# Tuning a minibinder against RecX

The target is the regulatory protein RecX from Collinsella.

Target sequence: MTLSMVELEVRLPDRKRASSSFSLNKPMAEVSCIMDGGRVREIVVPVRVGRVLMTDPLPLPLPEEEAFDAIHALEGRICFSVMTEMLSRRDYATGELRDKLKRYGYRDQEIDACLAKAADLRFIDDNRFAGYFIEERKRRGWGKRKIERELSLRGVSIEDIPGYPDEYFTDEDDLERACALLTRKSLPDDRAFEKLVRHLMGKGFSYGVAAQAARRRIDDSR

Starting binder: VEFIIKLFKFKMKILIRRTIDDVIMLWKRYKRLHKKGKMTKEEFLKELDEILQQYGKLVSIPQKEFVKDLKAAIEKEMKENGLD

In silico complex, binder last:
């Protein structure tokens, strides 16, 4: 049975209500799809998809299947455009990008296709992302444990990173970085060793590295 | 037309940045591994050539898409404005 979509009506979300919401997910556009015979299907799409449906309407009437294929094809094209704009500003881990596109309201099918295409074009690569993330966070004074936690939160599997951990972390380098952090820090008046170790472990350094750096800092003050 | 140009600029900006990132990461890796005797100059140069060749192959995709899309968009605007 082949029904045709004959009309499509888009309702954008209320701008005032949407701007006052602290929801993580973006508000969606509502679309009323009117079929021949009067049946109506209600769907939701991201606002950018809704806007394009309003300004560049589908060439209706269309068979129902073709009409929804056209809407989903438009969603995929717009999703890829949004993703490309985001990536032009900075690199992303795959999981991080997926979560952001999901919050914008794109369907999992369109997101997965976009991420696959981005990976084929090398727009995303979790190993490359991790390499730059590790270097940048080392410059911020983060220890190995904190860096690993933050990579994991972004969906990066450290076991897949070539040369990890030895090409990125050594005890000698970690100790040097921890000592540099303590050189810039005022020595606590009391319980100095304990406080310095706690500070460094809070930055993600191991106890062994933190203890050695703390002992060195205290010894150098004498 | 402007949208198509803007999207092409984003894609090329990404590819240039990723290629530069790959070269920088390879250079840093080489400096570490060469001192340990684990990577020769010849191996580094081969990997560098592969990165640059990959960039060349990848850039052709958005270039072909851009030419096609731009021509279609220009033709549509020409018809809409009576310039054909």
């Amino acid at each position: 049975m082949t029904l045709s979509m004959v009309e499509l009506e888009v309702r954008l979300p209320d701008r005032k209500r949407a701007s006052s919401s602290f929801s993580l997910n973006k508000p969606m556009a509502e679309v009323s799809c009117i079929m021949d015979g009067g049946r109506v299907r209600e769907i939701v799409v991201p606002v950018r998809v809704g806007r394009v449906l309003m300004t560049d309407p589908l060439p209706l009437p269309l068979p129902e299947e073709e009409a929804f294929d056209a809407i989903h094809a438009l969603e995929g094209r717009i999703c890829f455009s949004v993703m490309t704009e985001m990536l032009s500003r900075r690199d992303y881990a795959t999981g991080e990008l997926r979560d952001k596109l999901k919050r914008y309201g794109y369907r999992d099918q369109e997101i997965d296709a976009c991420l696959a295409k981005a990976a084929d074009l090398r727009f995303i690569d979790d190993n490359r992302f991790a390499g730059y993330f590790i270097e940048e966070r080392k410059r911020r004074g983060w220890g190995k444990r904190k860096i690993e936690r933050e990579l994991s939160l972004r969906g990066v599997s450290i076991e897949d990173i070539p040369g990890y951990p030895d090409e990125y972390f050594t005890d000698e380098d970690d100790l040097e970085r921890a000592c540099a952090l303590l050189t810039r820090k005022s020595l606590p008046d009391d319980r100095a060793f304990e406080k310095l170790v706690r500070h460094l472990m809070g930055k993600g350094f191991s106890y062994g590295v933190a203890a050695q750096a703390a002992r060195r800092r205290i010894d150098d003050s004498r | 037309v402007e949208f198509i140009i803007k999207l092409f600029k984003f894609k090329m900006k990404i590819l240039i940045r990723r290629t530069i990132d790959d070269v920088i990461m390879l250079w840093k890796r080489y400096k570490r591994l060469h001192k340990k005797g684990k990577m020769t100059k010849e191996e580094f140069l081969k990997e560098l050539d592969e990165i640059l060749q990959q960039y060349g192959k990848l850039v052709s995709i958005p270039q072909k898409e851009f030419v096609k899309d731009l021509k279609a968009a220009i033709e549509k605007e020409m018809k809409e404005n009576g310039l054909d």

All structures and binding outcomes here come from computation, not from experiment.

## 1. Position 33

Mutating L to A at position 33 leaves predicted affinity about level. Binder L33, on helix 1, only grazes target E167, and alanine makes no lasting contact. Binder R32 also loses its salt bridge to E167, so these contacts appear dispensable. The starting design remains our reference, the best so far.

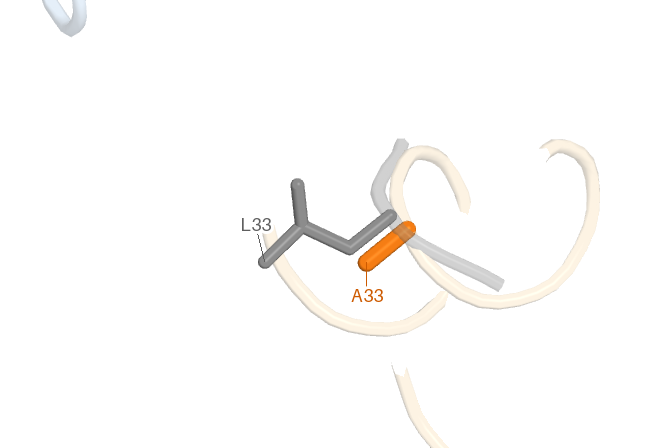
L to A at position 33, with the old side chain gray and the new one orange; target residues, otherwise blue, are too distant to be drawn. Dashes in these pictures mark polar contacts in a single prediction; the discussion ignores those that don't recur across predictions.

## 2. Position 18

If R to E at position 18 is introduced, binding is predicted to weaken sharply. On helix 1, binder R18 hydrogen-bonds to the backbone of target L87 and F123 and forms a salt bridge with target D91. The glutamate variant cannot be placed reliably. A carboxylate cannot donate those hydrogen bonds and probably repels D91. The reference stands.

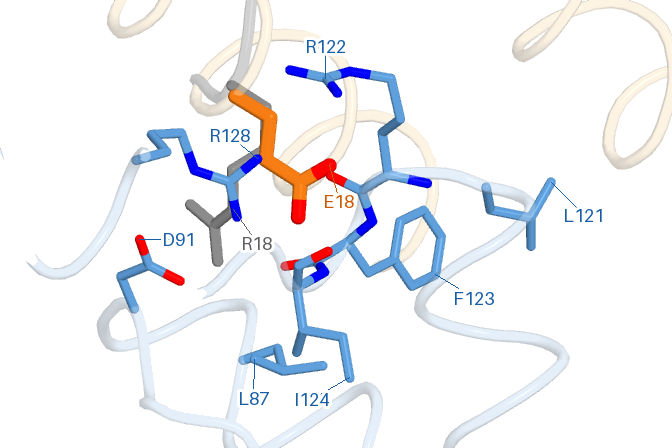
R to E at position 18, overlaid on the earlier pose beside target L87, D91, F123 and R128.

## 3. Positions 7 and 11

Evaluating L to Y at position 7 with K to R at position 11 suggests much poorer predicted binding. In the reference, binder L7 rests against target S81 and T84, and binder K11 against target F123. No trustworthy complex emerges for the variant, which is dropped. Larger side chains may crowd this face of helix 1, but either mutation could be responsible.

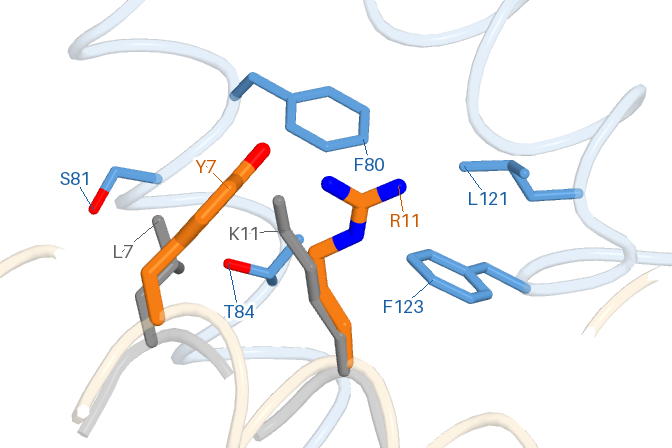
L to Y at position 7 and K to R at position 11, near target F80, S81, T84 and F123.

## 4. Positions 10 and 18

The variant with F to N at position 10 and R to N at position 18, set against the reference, is a stronger predicted binder. Binder F10 covers target T84, E85 and S88, whereas N10 touches only S88. Binder N18 gives up arginine's salt bridge and backbone partners, and hydrogen-bonds instead to target R128 and the backbone of target R122.

A neutral amide plausibly helps by keeping hydrogen bonds while removing a positive charge beside R128, though the two mutations cannot be credited separately. This variant becomes the reference.

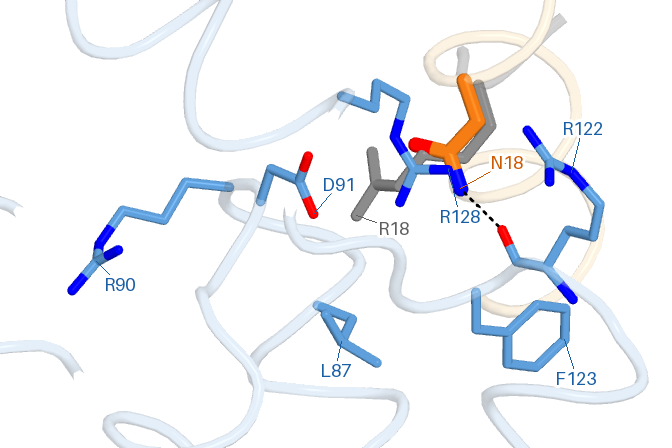
R to N at position 18, among target D91, R122, F123 and R128.

## 5. Positions 13 and 61

After K to T at position 13 and I to E at position 61, modelled binding deteriorates. Binder K13 brushes target S88, and I61, on binder helix 2, leans on target L121. Neither replacement holds a contact. Trading a hydrophobic partner of leucine for a charge may be the cost, although binder K28 also loses a salt bridge to target E135. Neither mutation is kept.

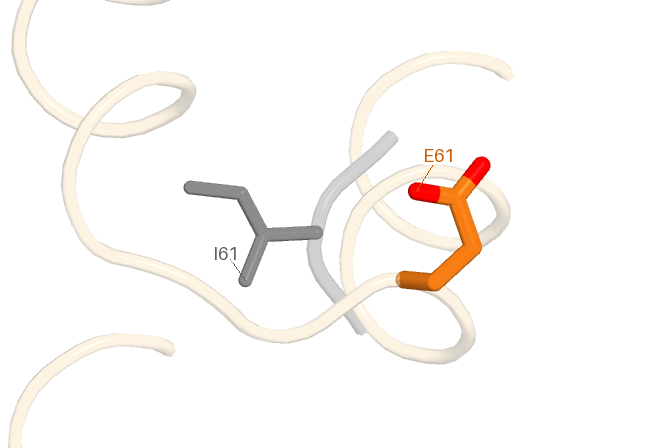
I to E at position 61, with no target residue near enough to draw.

## 6. Positions 18 and 54

With N to Y at position 18 and Q to H at position 54, affinity is estimated to be far below the reference's. Binder N18 bonds to target R122 and R128, while binder Q54 lies against that same R122. The variant has no dependable placement and is discarded. Tyrosine's rigid ring may fit this polar site badly, but histidine could contribute too.

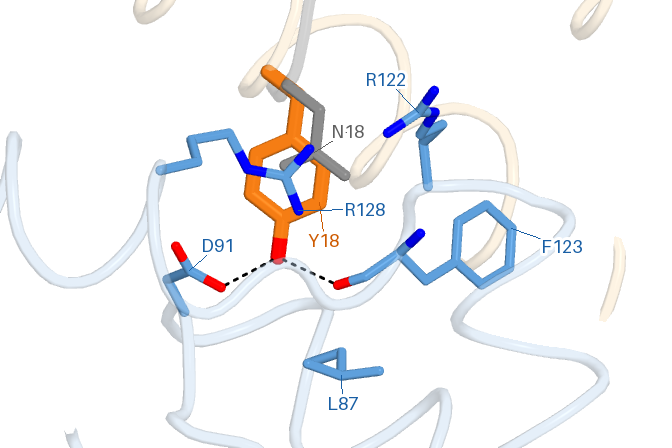
N to Y at position 18, with target L87, D91, R122 and R128.

## 7. Positions 18 and 61

Combining N to E at position 18 with I to M at position 61 gives a large predicted affinity loss. The binding geometry becomes too uncertain to say what replaces binder N18's hydrogen bonds or binder I61's contact with target L121. Glutamate is the likelier cause, since it is damaging alone in variant 2. The reference is unchanged.

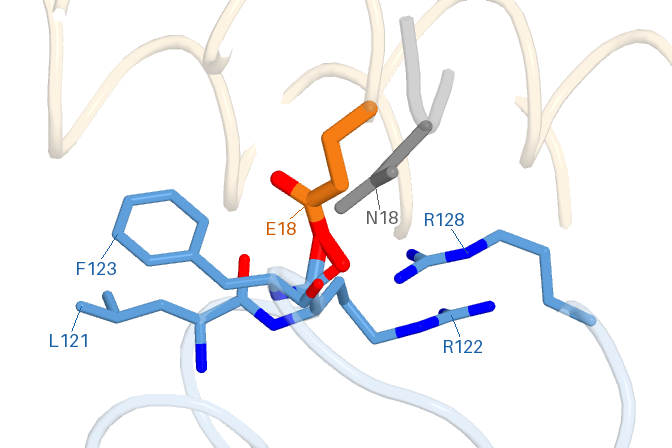
N to E at position 18, beside target L121, R122, F123 and R128.

## 8. Positions 17 and 54

If the binder receives R to P at position 17 and Q to N at position 54, binding is expected to weaken greatly. Binder R17 hydrogen-bonds to the backbone of target L87 and lies along target R90 and D91, while binder Q54 meets target R122. The variant finds no convincing arrangement and is set aside. Proline cannot supply that hydrogen bond and probably distorts helix 1, though its effect is not isolated.

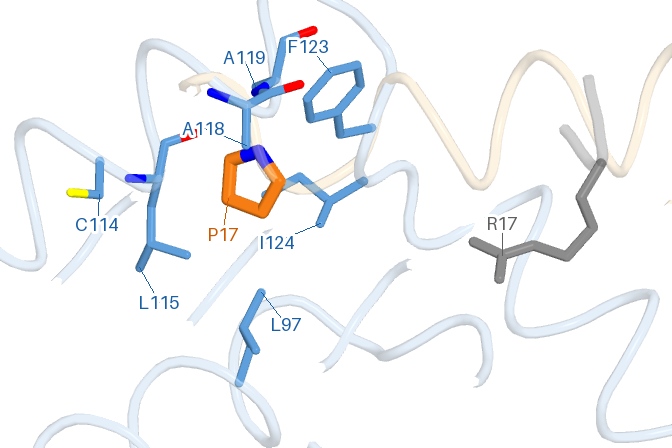
R to P at position 17, overlaid on the earlier pose, with target residues including A118, F123 and I124.

## 9. Position 6

Assessing K to A at position 6 suggests essentially unchanged predicted binding. Neither side chain engages the target consistently in this comparison, which probably explains the tolerance. Binder R17 adds a hydrogen bond to the backbone of target R90 without evident benefit. The reference keeps its lysine.

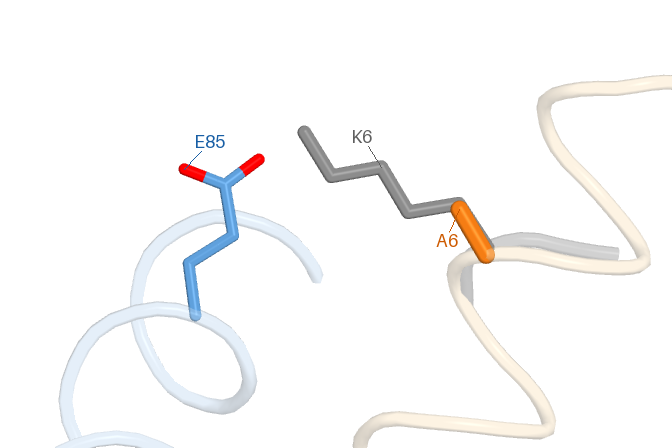
K to A at position 6, near target E85.

## 10. Positions 11 and 25

Set against the reference, the variant with K to Q at position 11 and M to L at position 25 is modelled as a stronger binder. Binder Q11 keeps lysine's contact with target F123 and adds target F80. Binder M25 touches target G131 and Y168, whereas L25 sits against target R128, G131 and Y132.

Better packing along helix 1 may outweigh the loss of polar contacts, including binder N18's hydrogen bond to target R128. Both mutations enter the reference, their individual shares unknown.

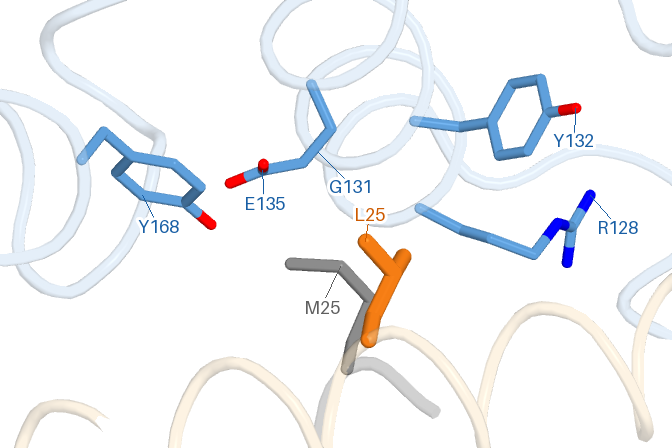
M to L at position 25, with target R128, G131, Y132 and Y168.

## 11. Position 62

Following P to V at position 62, computed binding improves. Binder P62 skims target L121, and valine only lightly touches target L121 and F123, so direct contacts explain little. Removing proline restores a backbone hydrogen-bond donor and may let helix 2 settle more favorably. Consistent with some adjustment, binder Y55 gains a hydrogen bond to target R122, and binder I61 leaves target L121. This variant is the new reference.

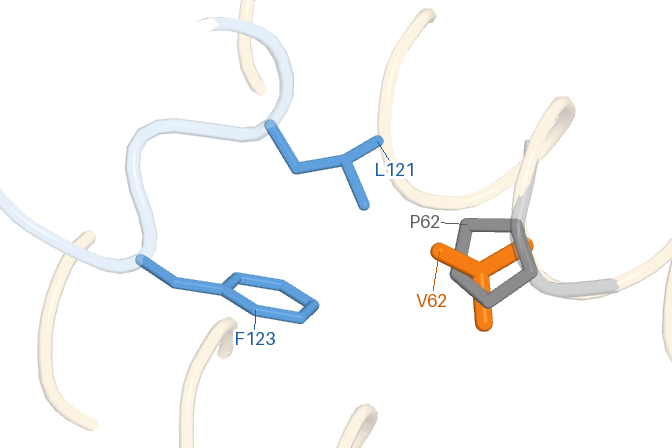
P to V at position 62, beside target L121 and F123.

## 12. Positions 11 and 29

For Q to Y at position 11 with R to N at position 29, estimated affinity is much lower than the reference's. Binder Y11 retains target F123 and adds target F80 and T84. However, binder N29 loses arginine's salt bridge to target E167, and binder D22 loses its bridge to target R122. The ring may disturb the helix's seating, or the lost charge pairs may dominate. We keep neither mutation.

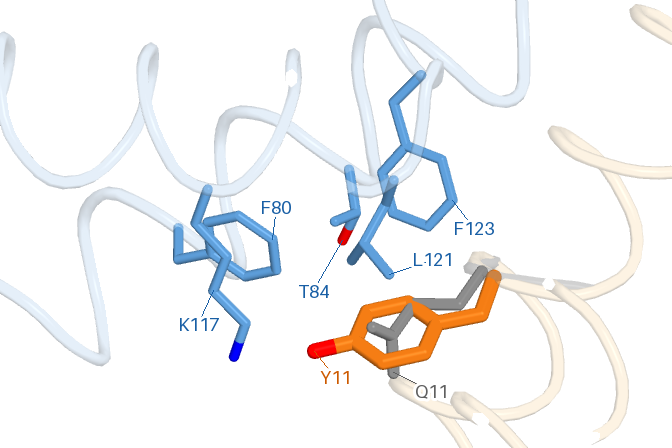
Q to Y at position 11, among target F80, T84 and F123.

## 13. Positions 21 and 55

Pairing D to I at position 21 with Y to F at position 55 yields roughly equal predicted affinity. Binder I21 meets target R128 and Y132, just as aspartate does. Binder F55, lacking the hydroxyl, loses tyrosine's hydrogen bond and packing with target R122. Either that interaction matters little or isoleucine compensates. The reference stays.

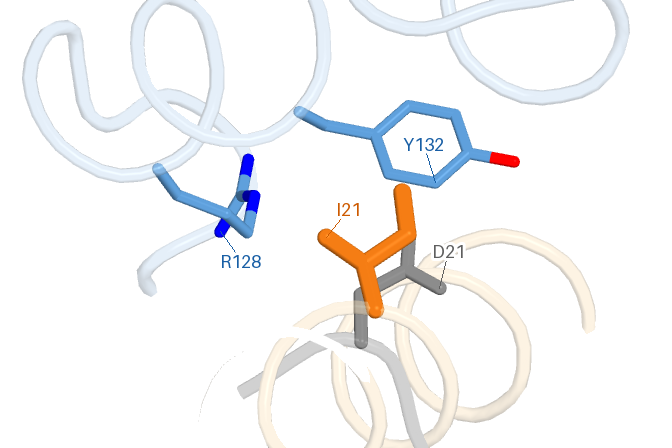
D to I at position 21, next to target R128 and Y132.

## 14. Positions 3 and 21

If F to R at position 3 and D to Y at position 21 are introduced, binding is predicted to stay about the same. Binder position 3 exchanges packing against target S81 for a salt bridge with target D56. Binder Y21 preserves the contacts with target R128 and Y132, so this position seems to accept varied chemistry. The reference is retained.

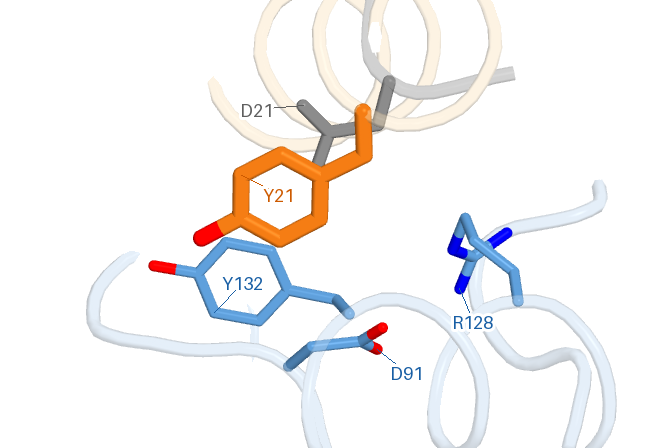
D to Y at position 21, with target D91, R128 and Y132.

## 15. Positions 14 and 58

Modelling I to W at position 14 with L to H at position 58 suggests far poorer binding. Binder I14 nestles among target T84, L87, S88 and F123, and binder L58 covers target L121 and R122. The variant cannot be positioned with confidence and is rejected. Tryptophan may overfill its site, and polar histidine may replace leucine poorly.

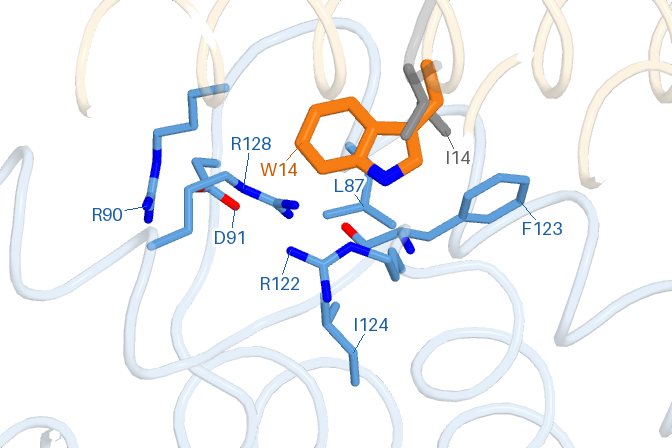
I to W at position 14, with target residues including L87, D91 and F123.

## 16. Positions 18 and 33

The variant with N to D at position 18 and L to H at position 33 is a much weaker predicted binder than the reference. The binder shifts: its D18 leaves asparagine's site by target R122 and R128, lands near the like-charged target E136, and makes a backbone hydrogen bond to target R139. Binder H33 loses leucine's contact with target E167. Since position 33 tolerates alanine in variant 1, the acid is the stronger suspect. Neither mutation is carried forward.

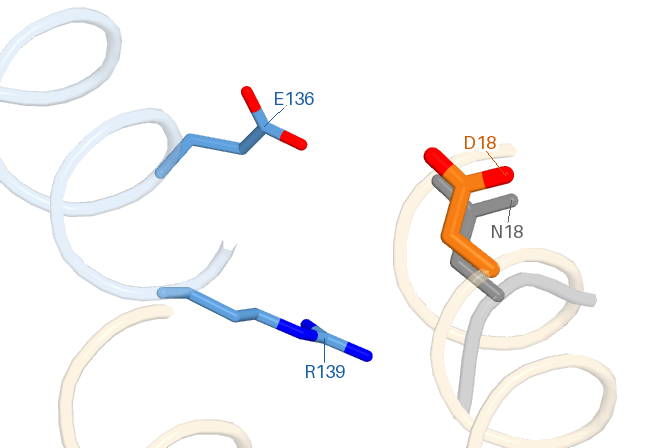
N to D at position 18, with the old binder overlaid on the new pose near target E136 and R139.

## What RecX wants from a binder

The best design is variant 11, predicted to bind far better than the start. It carries N10, Q11, N18, L25 and V62.

Final sequence: VEFIIKLFKNQMKILIRNTIDDVILLWKRYKRLHKKGKMTKEEFLKELDEILQQYGKLVSIVQKEFVKDLKAAIEKEMKENGLD

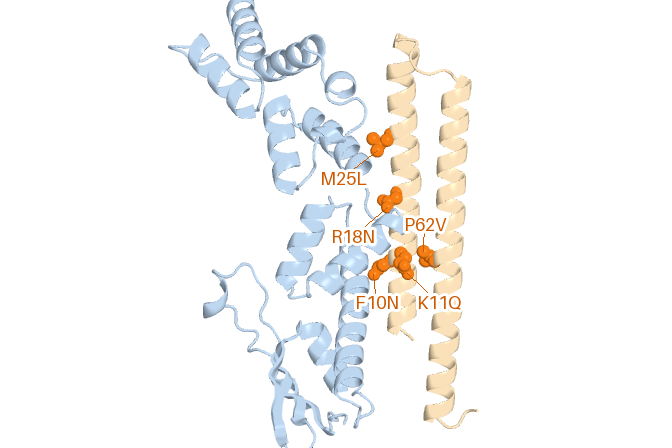
The final complex, with the target pale blue, the binder pale orange and side chains that differ from the start as orange spheres.

The predictions favor an interface carried mainly by binder helix 1, with moderately sized side chains. Binder L7, N10, Q11, I14 and L15 cover the target surface formed by F80, T84, L87, S88 and F123, and binder L25 supplies hydrophobic packing by target G131 and Y132. Between these patches, the favored design has binder R17 and a small, neutral N18 hydrogen-bonding to the target backbone. It also pairs binder D22 with target R122, and binder R29 with target E167.

On helix 2, the predictions favor valine over proline at position 62, the only gain traced to a single mutation, with binder L58 kept against target L121 and R122. Binder positions 3, 6, 21 and 55 appear more permissive.

The clearest thing to avoid is an acid at binder position 18. The predictions also disfavor large aromatics at 7, 11, 14 and 18, proline at 17, and polar replacements at 58 and 61, although each of those warnings rests on paired mutations.